# Substitutions in a nanobody against a Falsihalocynthiibacter phosphatase-domain protein

A phenylalanine at the end of a helix, near a proline-bearing loop, marks this site on a tyrosine-specific protein phosphatase domain-containing protein from Falsihalocynthiibacter.

Target sequence: MSTIEVFAVATPARGAFFIMPHPAESAAFSVLAKKGVKSIVSLLEAVEAGKLGLARESEQCTAEGIEFRNMPIADFALPDGKQFADILRLICTDLEAGKSVAVHCRAGIGRSGMVACGVLMRFGATAQEALVQVSKARGVDVPDTAEQRAFIEDFRP

Starting nanobody: QVQLVESGGGLVQAGGSLRLSCAASGIISRFYVLAWYRQDPGKQRALVARILISGLTTYDDSVKGRFTISRDNAKNTVHLQMNSLKPEDTAVYYCNARRALGGADYWGQGTQVTVSS

In silico complex, binder last:
């Protein structure tokens, strides 16, 4: 049926906010464009992206009119705090402008869960509210590790 | 600018119920978090309940199971159903709308709730 499943996370912004697993097929980008996605944020490191068939993700996004951004985070690891704050600002700016944004890592759970929680906290959720809401949207507990959870619990948006 | 006006307060005997309402003059569907706070006699304002745009609710432990927050975006209102009231629930109750992305909060002027023993 669908080449990619996206998980909507409710915000007050005009643009829709999604987390998702990595797009596994080139057809996923046209599906995302048809859903109105205007920006994709990849959290993959370059070697990981290559192994997942995403070495040319930027080009695939451009072909569909989708803006591509990358903030690499090693699997099961934490982002740099300043880069994290910066990507959240860019995501929130896009959402407020009415541009729908999709964020992915490999599975759309750990690293993507952290970013989604950060977005909700910028909108005013507590860390606990963000963790609950994103886990509910994804259908599994996010993020992956206790360290990632602690990072969100300590984050000051 | 959003203005918030609370109503539904009053005097009630212990064990009774009240329903507080907060009417907004602006668009509350653009606020991620709506909340009720209370100010106990001689104390600072304290959170009672929060409701996110998703419908997720969070309660202070002292009111869980007795109070229910809800929002009606079509009518621009937020409500607090207060059941099994205790004298300790006596306070001025304030409606709050939290502006996203660093803006200031909006507050109502409060409604008095008095629970007699």

All structures and binding outcomes here are computed predictions, not laboratory measurements. Numbering runs sequentially along each chain, without an antibody scheme.

Initially, the binder's CDR1 lays Tyr32 against target Phe123 and Pro12. CDR2 meets the Pro12 loop and the target helix bearing Glu129, Val132 and Gln133, while CDR3 reaches target Glu96, Arg122 and Phe123. Each mutant is built on, and compared with, the best design so far, called the reference.

## Ser29Thr and Arg30His

What follows from changing two neighbours in CDR1?

Prediction: The mutant comes out ahead and becomes the reference. Both positions only graze target Pro12, before and after. Elsewhere, binder Arg99 gains packing and a hydrogen bond with Pro12, and binder Thr58 settles against target Glu129, while binder Leu101 loses some packing. The benefit may be indirect, and neither substitution can be credited alone.

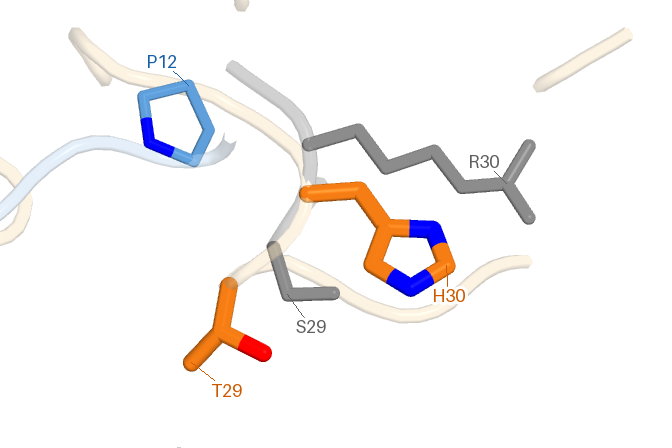
Ser29Thr and Arg30His beside target Pro12, with old side chains gray, new ones orange and target residues blue. Each close-up shows one of several predicted models, with close polar atoms joined by dashes; a bond that most other predictions lack is treated as absent in the text.

## Ile53Met

How does an unbranched side chain fare at this CDR2 position?

Prediction: Ile53Met falls far behind. Isoleucine rests on target Ala10, Thr11 and Pro12, whereas methionine misses Ala10, and binder Tyr32, Ser54 and Thr58 also lose packing. The stiffer, branched shape probably fits this loop more closely.

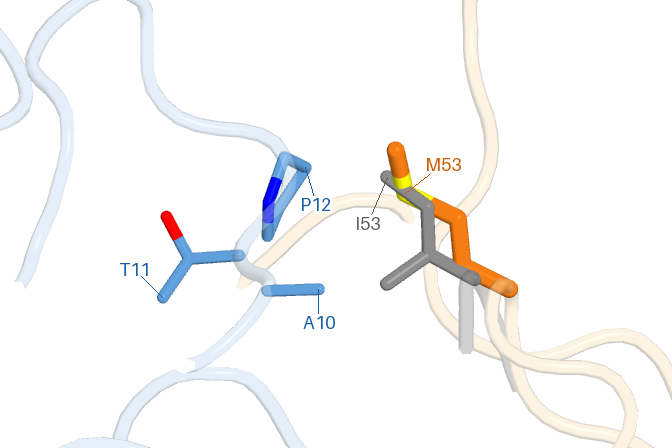
Ile53Met with target Ala10, Thr11 and Pro12.

## Tyr32Val

What if valine replaces this CDR1 ring?

Prediction: The mutant comes out far behind. Tyrosine spans target Pro12, Leu120, Phe123, Gly124 and Ala125, but with valine the nanobody cannot be placed reliably. A short side chain that branches next to the backbone may suit this patch poorly.

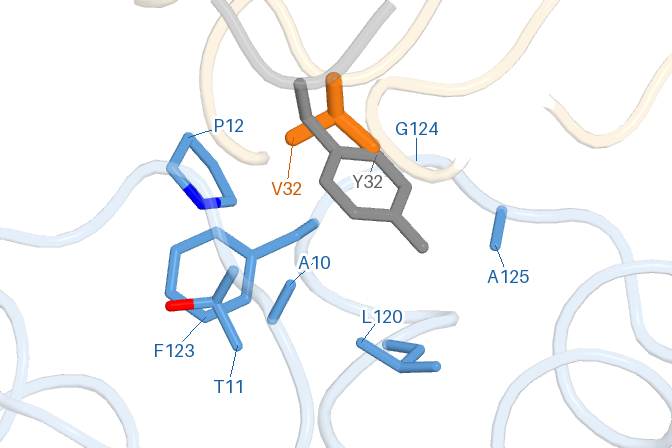
Tyr32Val amid target Pro12, Leu120, Phe123 and their neighbours.

## Thr29Met and Arg50Phe

What do methionine in CDR1 and phenylalanine in CDR2 do together?

Prediction: They leave the mutant far behind, with no dependable binding arrangement. Binder Thr29 only brushes target Pro12, but Arg50 forms a salt bridge with target Glu129 and a hydrogen bond to the target's Gly124 backbone. A phenyl ring can make neither, so Arg50Phe is the likelier cause, though it is not tested alone.

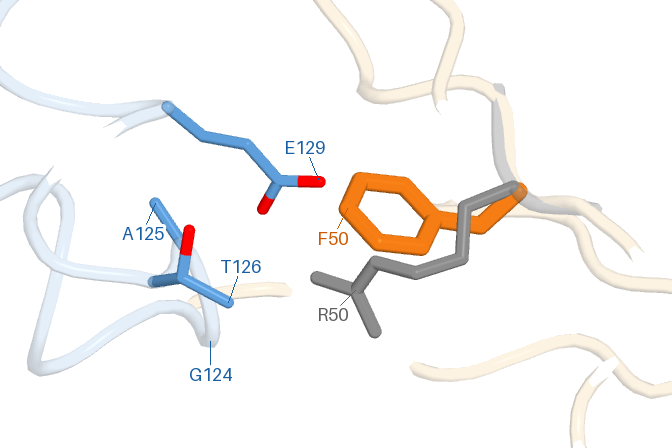
Arg50Phe, laid onto the reference pose, near target Gly124 and Glu129.

## Leu56Gly and Ala100Leu

Suppose CDR2 loses a leucine and CDR3 gains one?

Prediction: This pair trails by a wide margin, and its placement is uncertain. Glycine removes the side chain covering target Glu129, Val132 and Gln133, while leucine adds bulk where alanine already meets target Phe123. Lost packing, crowding or both could be responsible.

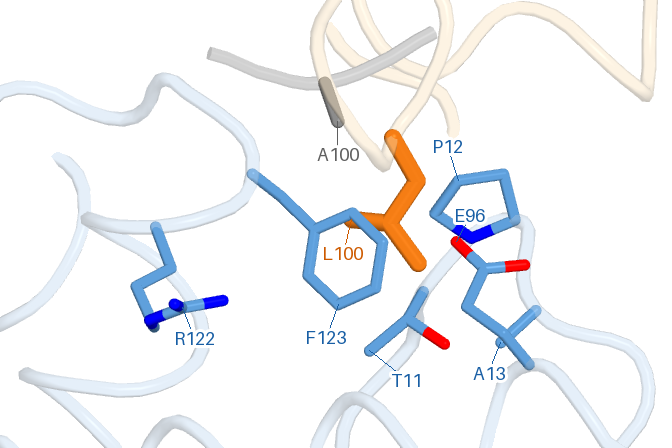
Ala100Leu, overlaid on the reference pose, near target Pro12, Glu96, Arg122 and Phe123.

## Leu56Gln and Arg99Tyr

Where do glutamine in CDR2 and tyrosine in CDR3 put the design?

Prediction: It lands far behind, without a trustworthy pose. In the reference, binder Arg99 pairs with target Glu96, leans on target Pro12 and hydrogen-bonds to its backbone. Tyrosine lacks the charge, and glutamine brings a polar group to leucine's place against target Val132. Either might matter.

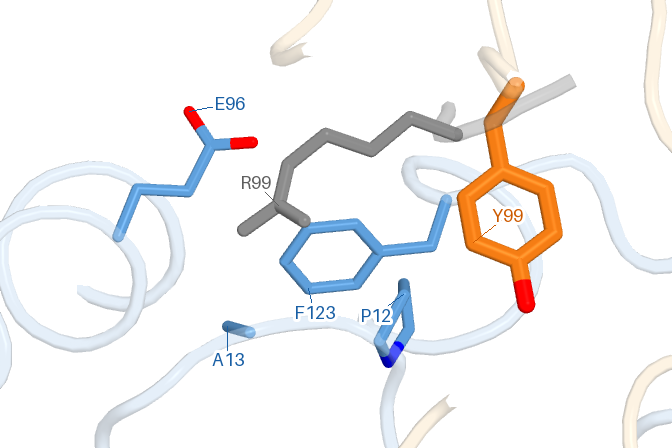
Arg99Tyr with target Pro12, Ala13, Glu96 and Phe123.

## His30Phe and Tyr32Ile

How does CDR1 respond to two more hydrophobic side chains?

Prediction: The mutant finishes far behind, and no clear complex emerges. Binder His30 hardly reaches target Pro12, so suspicion falls on position 32, where tyrosine covers target Pro12 and Phe123. Isoleucine branches next to the backbone as valine does, although a role for His30Phe cannot be excluded.

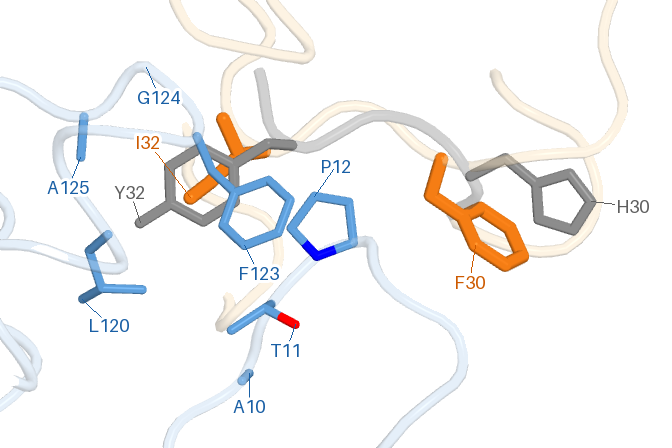
His30Phe and Tyr32Ile near target Pro12, Leu120 and Phe123.

## Tyr32Leu

And what about leucine at position 32?

Prediction: Tyr32Leu comes out about level and is not carried forward. Leucine covers the same target residues as tyrosine, though binder Ile53, Leu56 and Arg99 give up some contact. An aromatic ring therefore seems dispensable, and branching farther from the backbone may distinguish leucine from valine and isoleucine.

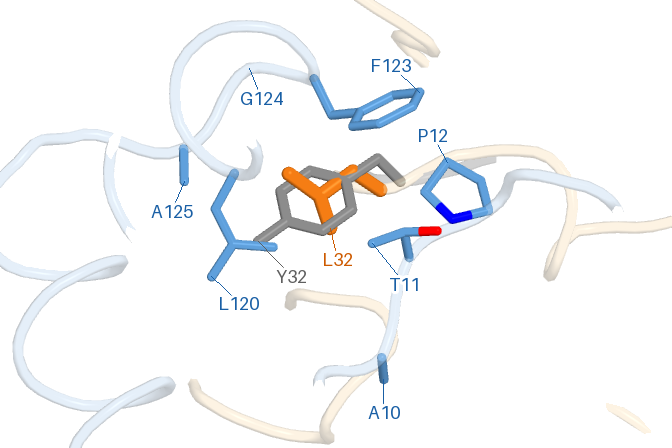
Tyr32Leu against target Pro12, Leu120, Phe123, Gly124 and Ala125.

## Arg50Ser

What happens when serine stands in for this CDR2 arginine?

Prediction: Arg50Ser drops far behind. Serine hydrogen-bonds to target Glu129 but provides neither the salt bridge nor the bond to the target's Gly124 backbone. Binder Arg98 takes over both, while binder Leu56 and Thr58 lose contacts with Glu129. The rearranged network appears to be a poor replacement.

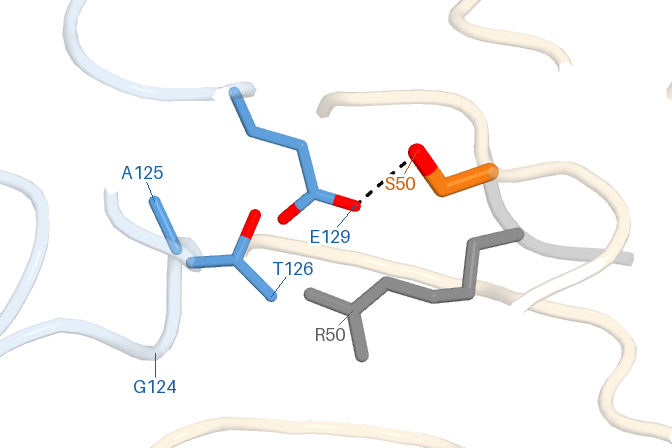
Arg50Ser with target Gly124, Ala125, Thr126 and Glu129.

## Arg99Gly

What is the effect of removing this CDR3 side chain?

Prediction: The mutant comes out behind. Arginine engages target Glu96 and Pro12, whereas glycine makes no lasting contact. Binder Ile53 also slips off target Ala10 and Thr11, suggesting that the arginine helps seat the nanobody on this loop.

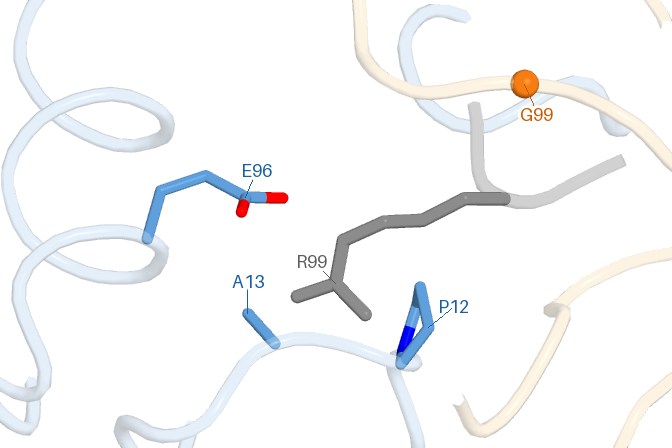
Arg99Gly beside target Pro12, Ala13 and Glu96.

## Leu56Met

How does methionine compare with leucine in CDR2?

Prediction: The two run about even, so the reference keeps leucine. Methionine lies on the same target residues, Glu129, Val132 and Gln133, although binder Ser54 loses its packing against Gln133. This helix face seems to accept another hydrophobic side chain of similar size.

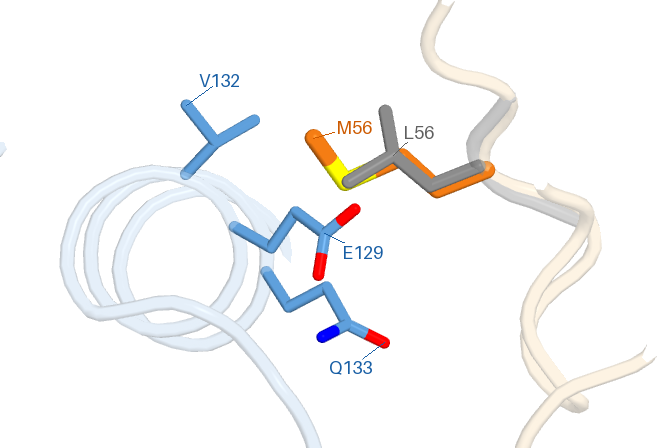
Leu56Met against target Glu129, Val132 and Gln133.

## Ser54Asp and Arg99Pro

What comes of aspartate in CDR2 with proline in CDR3?

Prediction: Together they put the mutant far behind, with its pose unresolved. Aspartate replaces a serine that hydrogen-bonds to target Gln133, adding negative charge by the helix that carries Glu129. Proline removes the salt bridge to target Glu96 and constrains the loop. Their effects cannot be separated.

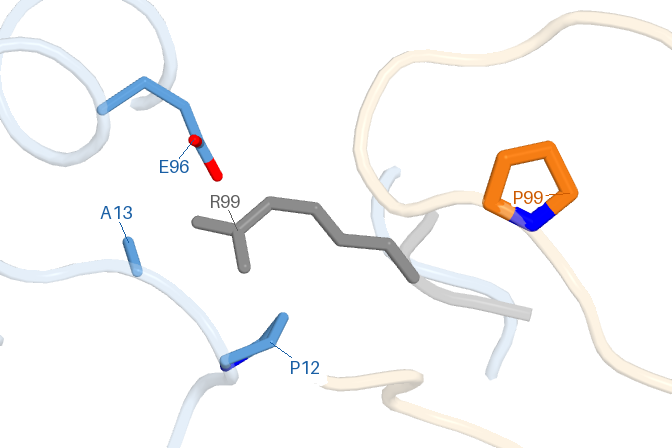
Arg99Pro near target Pro12, Ala13 and Glu96.

## Tyr32Asn

How does a small amide fare at this CDR1 position?

Prediction: Tyr32Asn comes out ahead and is carried into the new reference. Asparagine still touches target Pro12 and Phe123, gives up Leu120, Gly124 and Ala125, and adds a hydrogen bond to the Phe123 backbone. Binder Val33 now meets target Gly124, and binder Arg50 packs against target Glu129. These gains plausibly outweigh some lost packing at binder Leu56 and Thr58 and the lost hydrogen bond from binder Arg99 to target Pro12.

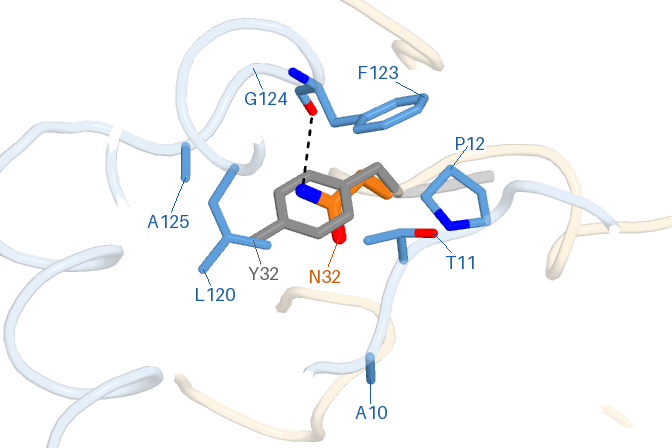
Tyr32Asn with target Pro12, Phe123, Gly124 and surrounding residues.

## Asn32Pro and Leu101Arg

What if CDR1 takes a proline and CDR3 another arginine?

Prediction: The result is far behind, with no reliable placement. Proline cannot donate asparagine's hydrogen bond to target Phe123. Binder Leu101 rests on target Arg122 and Pro157, bonding backbone to backbone with Arg122, so arginine there could bring like charges together. Either substitution may be responsible.

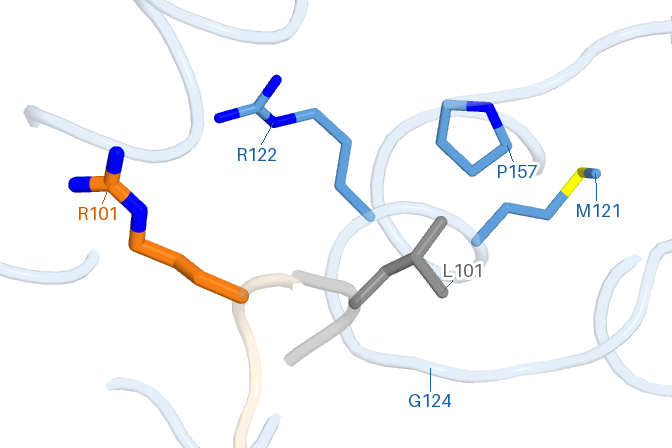
Leu101Arg near target Met121, Arg122, Gly124 and Pro157.

## Leu56Pro

What does proline do in place of this CDR2 leucine?

Prediction: It sends the mutant far behind, and the complex is no longer well defined. Leucine covers target Glu129 and Val132 in this reference. Proline has less reach and no backbone NH, so it may both forfeit that packing and distort CDR2.

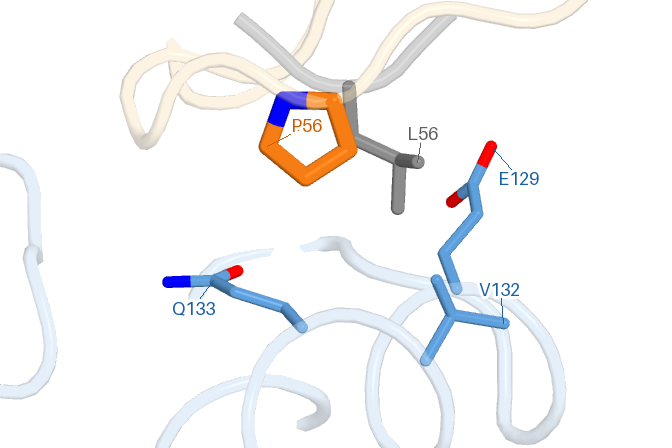
Leu56Pro with target Glu129, Val132 and Gln133.

## Asn32Asp

How does an acid compare with the amide at position 32?

Prediction: Asn32Asp comes out far behind, lacking a convincing pose. Aspartate is nearly the same shape as asparagine but is negatively charged, and its side chain cannot donate a hydrogen bond. It probably loses the bond to the target's Phe123 backbone and sits unfavorably near the carbonyl oxygens at the helix end.

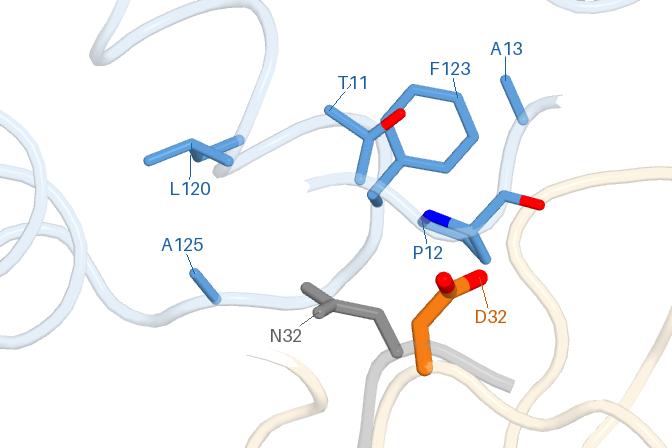
Asn32Asp, superimposed on the reference pose, near target Pro12, Leu120 and Phe123.

## Phe31Trp and Asn32Trp

What do adjacent tryptophans in CDR1 bring?

Prediction: This mutant lags far behind, and where it would sit is unclear. Binder Phe31 only skims target Pro12, while Asn32 fits against target Pro12 and Phe123. The larger rings may crowd the site or reshape CDR1, but neither is tested alone.

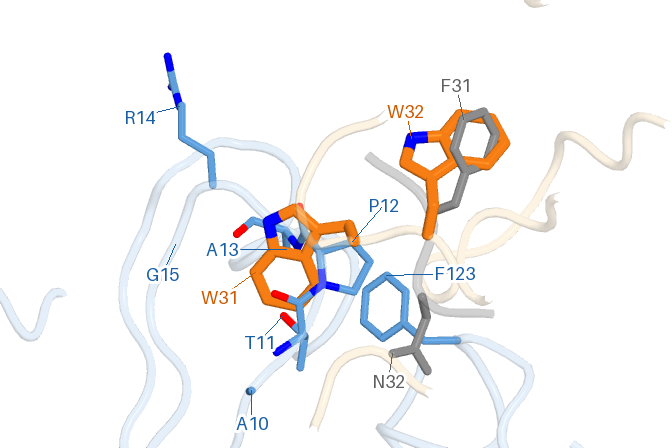
Phe31Trp and Asn32Trp, laid onto the reference pose, near target Pro12, Arg14 and Phe123.

## Asn32Phe and Thr58Pro

Where does phenylalanine in CDR1 lead when paired with proline in CDR2?

Prediction: The pair comes out behind. Phenylalanine recovers tyrosine's broad footprint, including target Leu120, Gly124 and Ala125, but lacks asparagine's bond to target Phe123. Proline touches target Glu129 without threonine's hydrogen bond. The lost bonds may explain the result, even though binder Leu101 gains a backbone bond to Phe123. Each substitution's share is unknown.

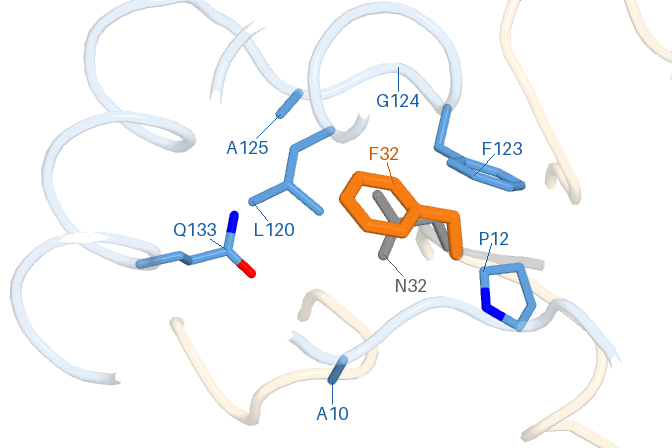
Asn32Phe with target Pro12, Leu120, Phe123 and Gln133.

## Ser29Thr, Arg30His and Tyr32Asn together

The best design overall carries these three substitutions and comes out far ahead of the starting nanobody in the prediction, with a confidently modelled interface.

Final nanobody: QVQLVESGGGLVQAGGSLRLSCAASGIITHFNVLAWYRQDPGKQRALVARILISGLTTYDDSVKGRFTISRDNAKNTVHLQMNSLKPEDTAVYYCNARRALGGADYWGQGTQVTVSS

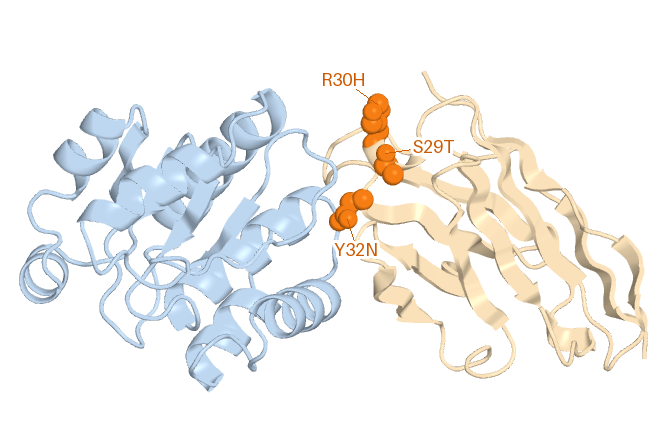
The whole final complex, with the target pale blue, the binder pale orange and the side chains that differ from the start as orange spheres.

## What does this target want from a binder?

At binder position 32, the predictions favor asparagine, a small neutral hydrogen-bond donor that reaches the backbone of target Phe123. Tyrosine and leucine are workable alternatives. They also favor arginines opposite the target's glutamates, with binder Arg50 serving Glu129 and the Gly124 backbone, and binder Arg99 serving Glu96.

Around these, the preferred packing comes from binder Ile53 on the target's Pro12 loop and leucine or methionine at binder position 56 against target Val132. The best design also keeps hydrogen bonds from binder Ser54, Thr58 and Leu101 to target Gln133, Glu129 and Arg122 respectively, along with binder Ala100 and the peripheral Thr29 and His30, though none of these is tested alone.

The predictions disfavor valine or aspartate at binder position 32, methionine at 53, proline at 56, and cutting either arginine down to a small residue.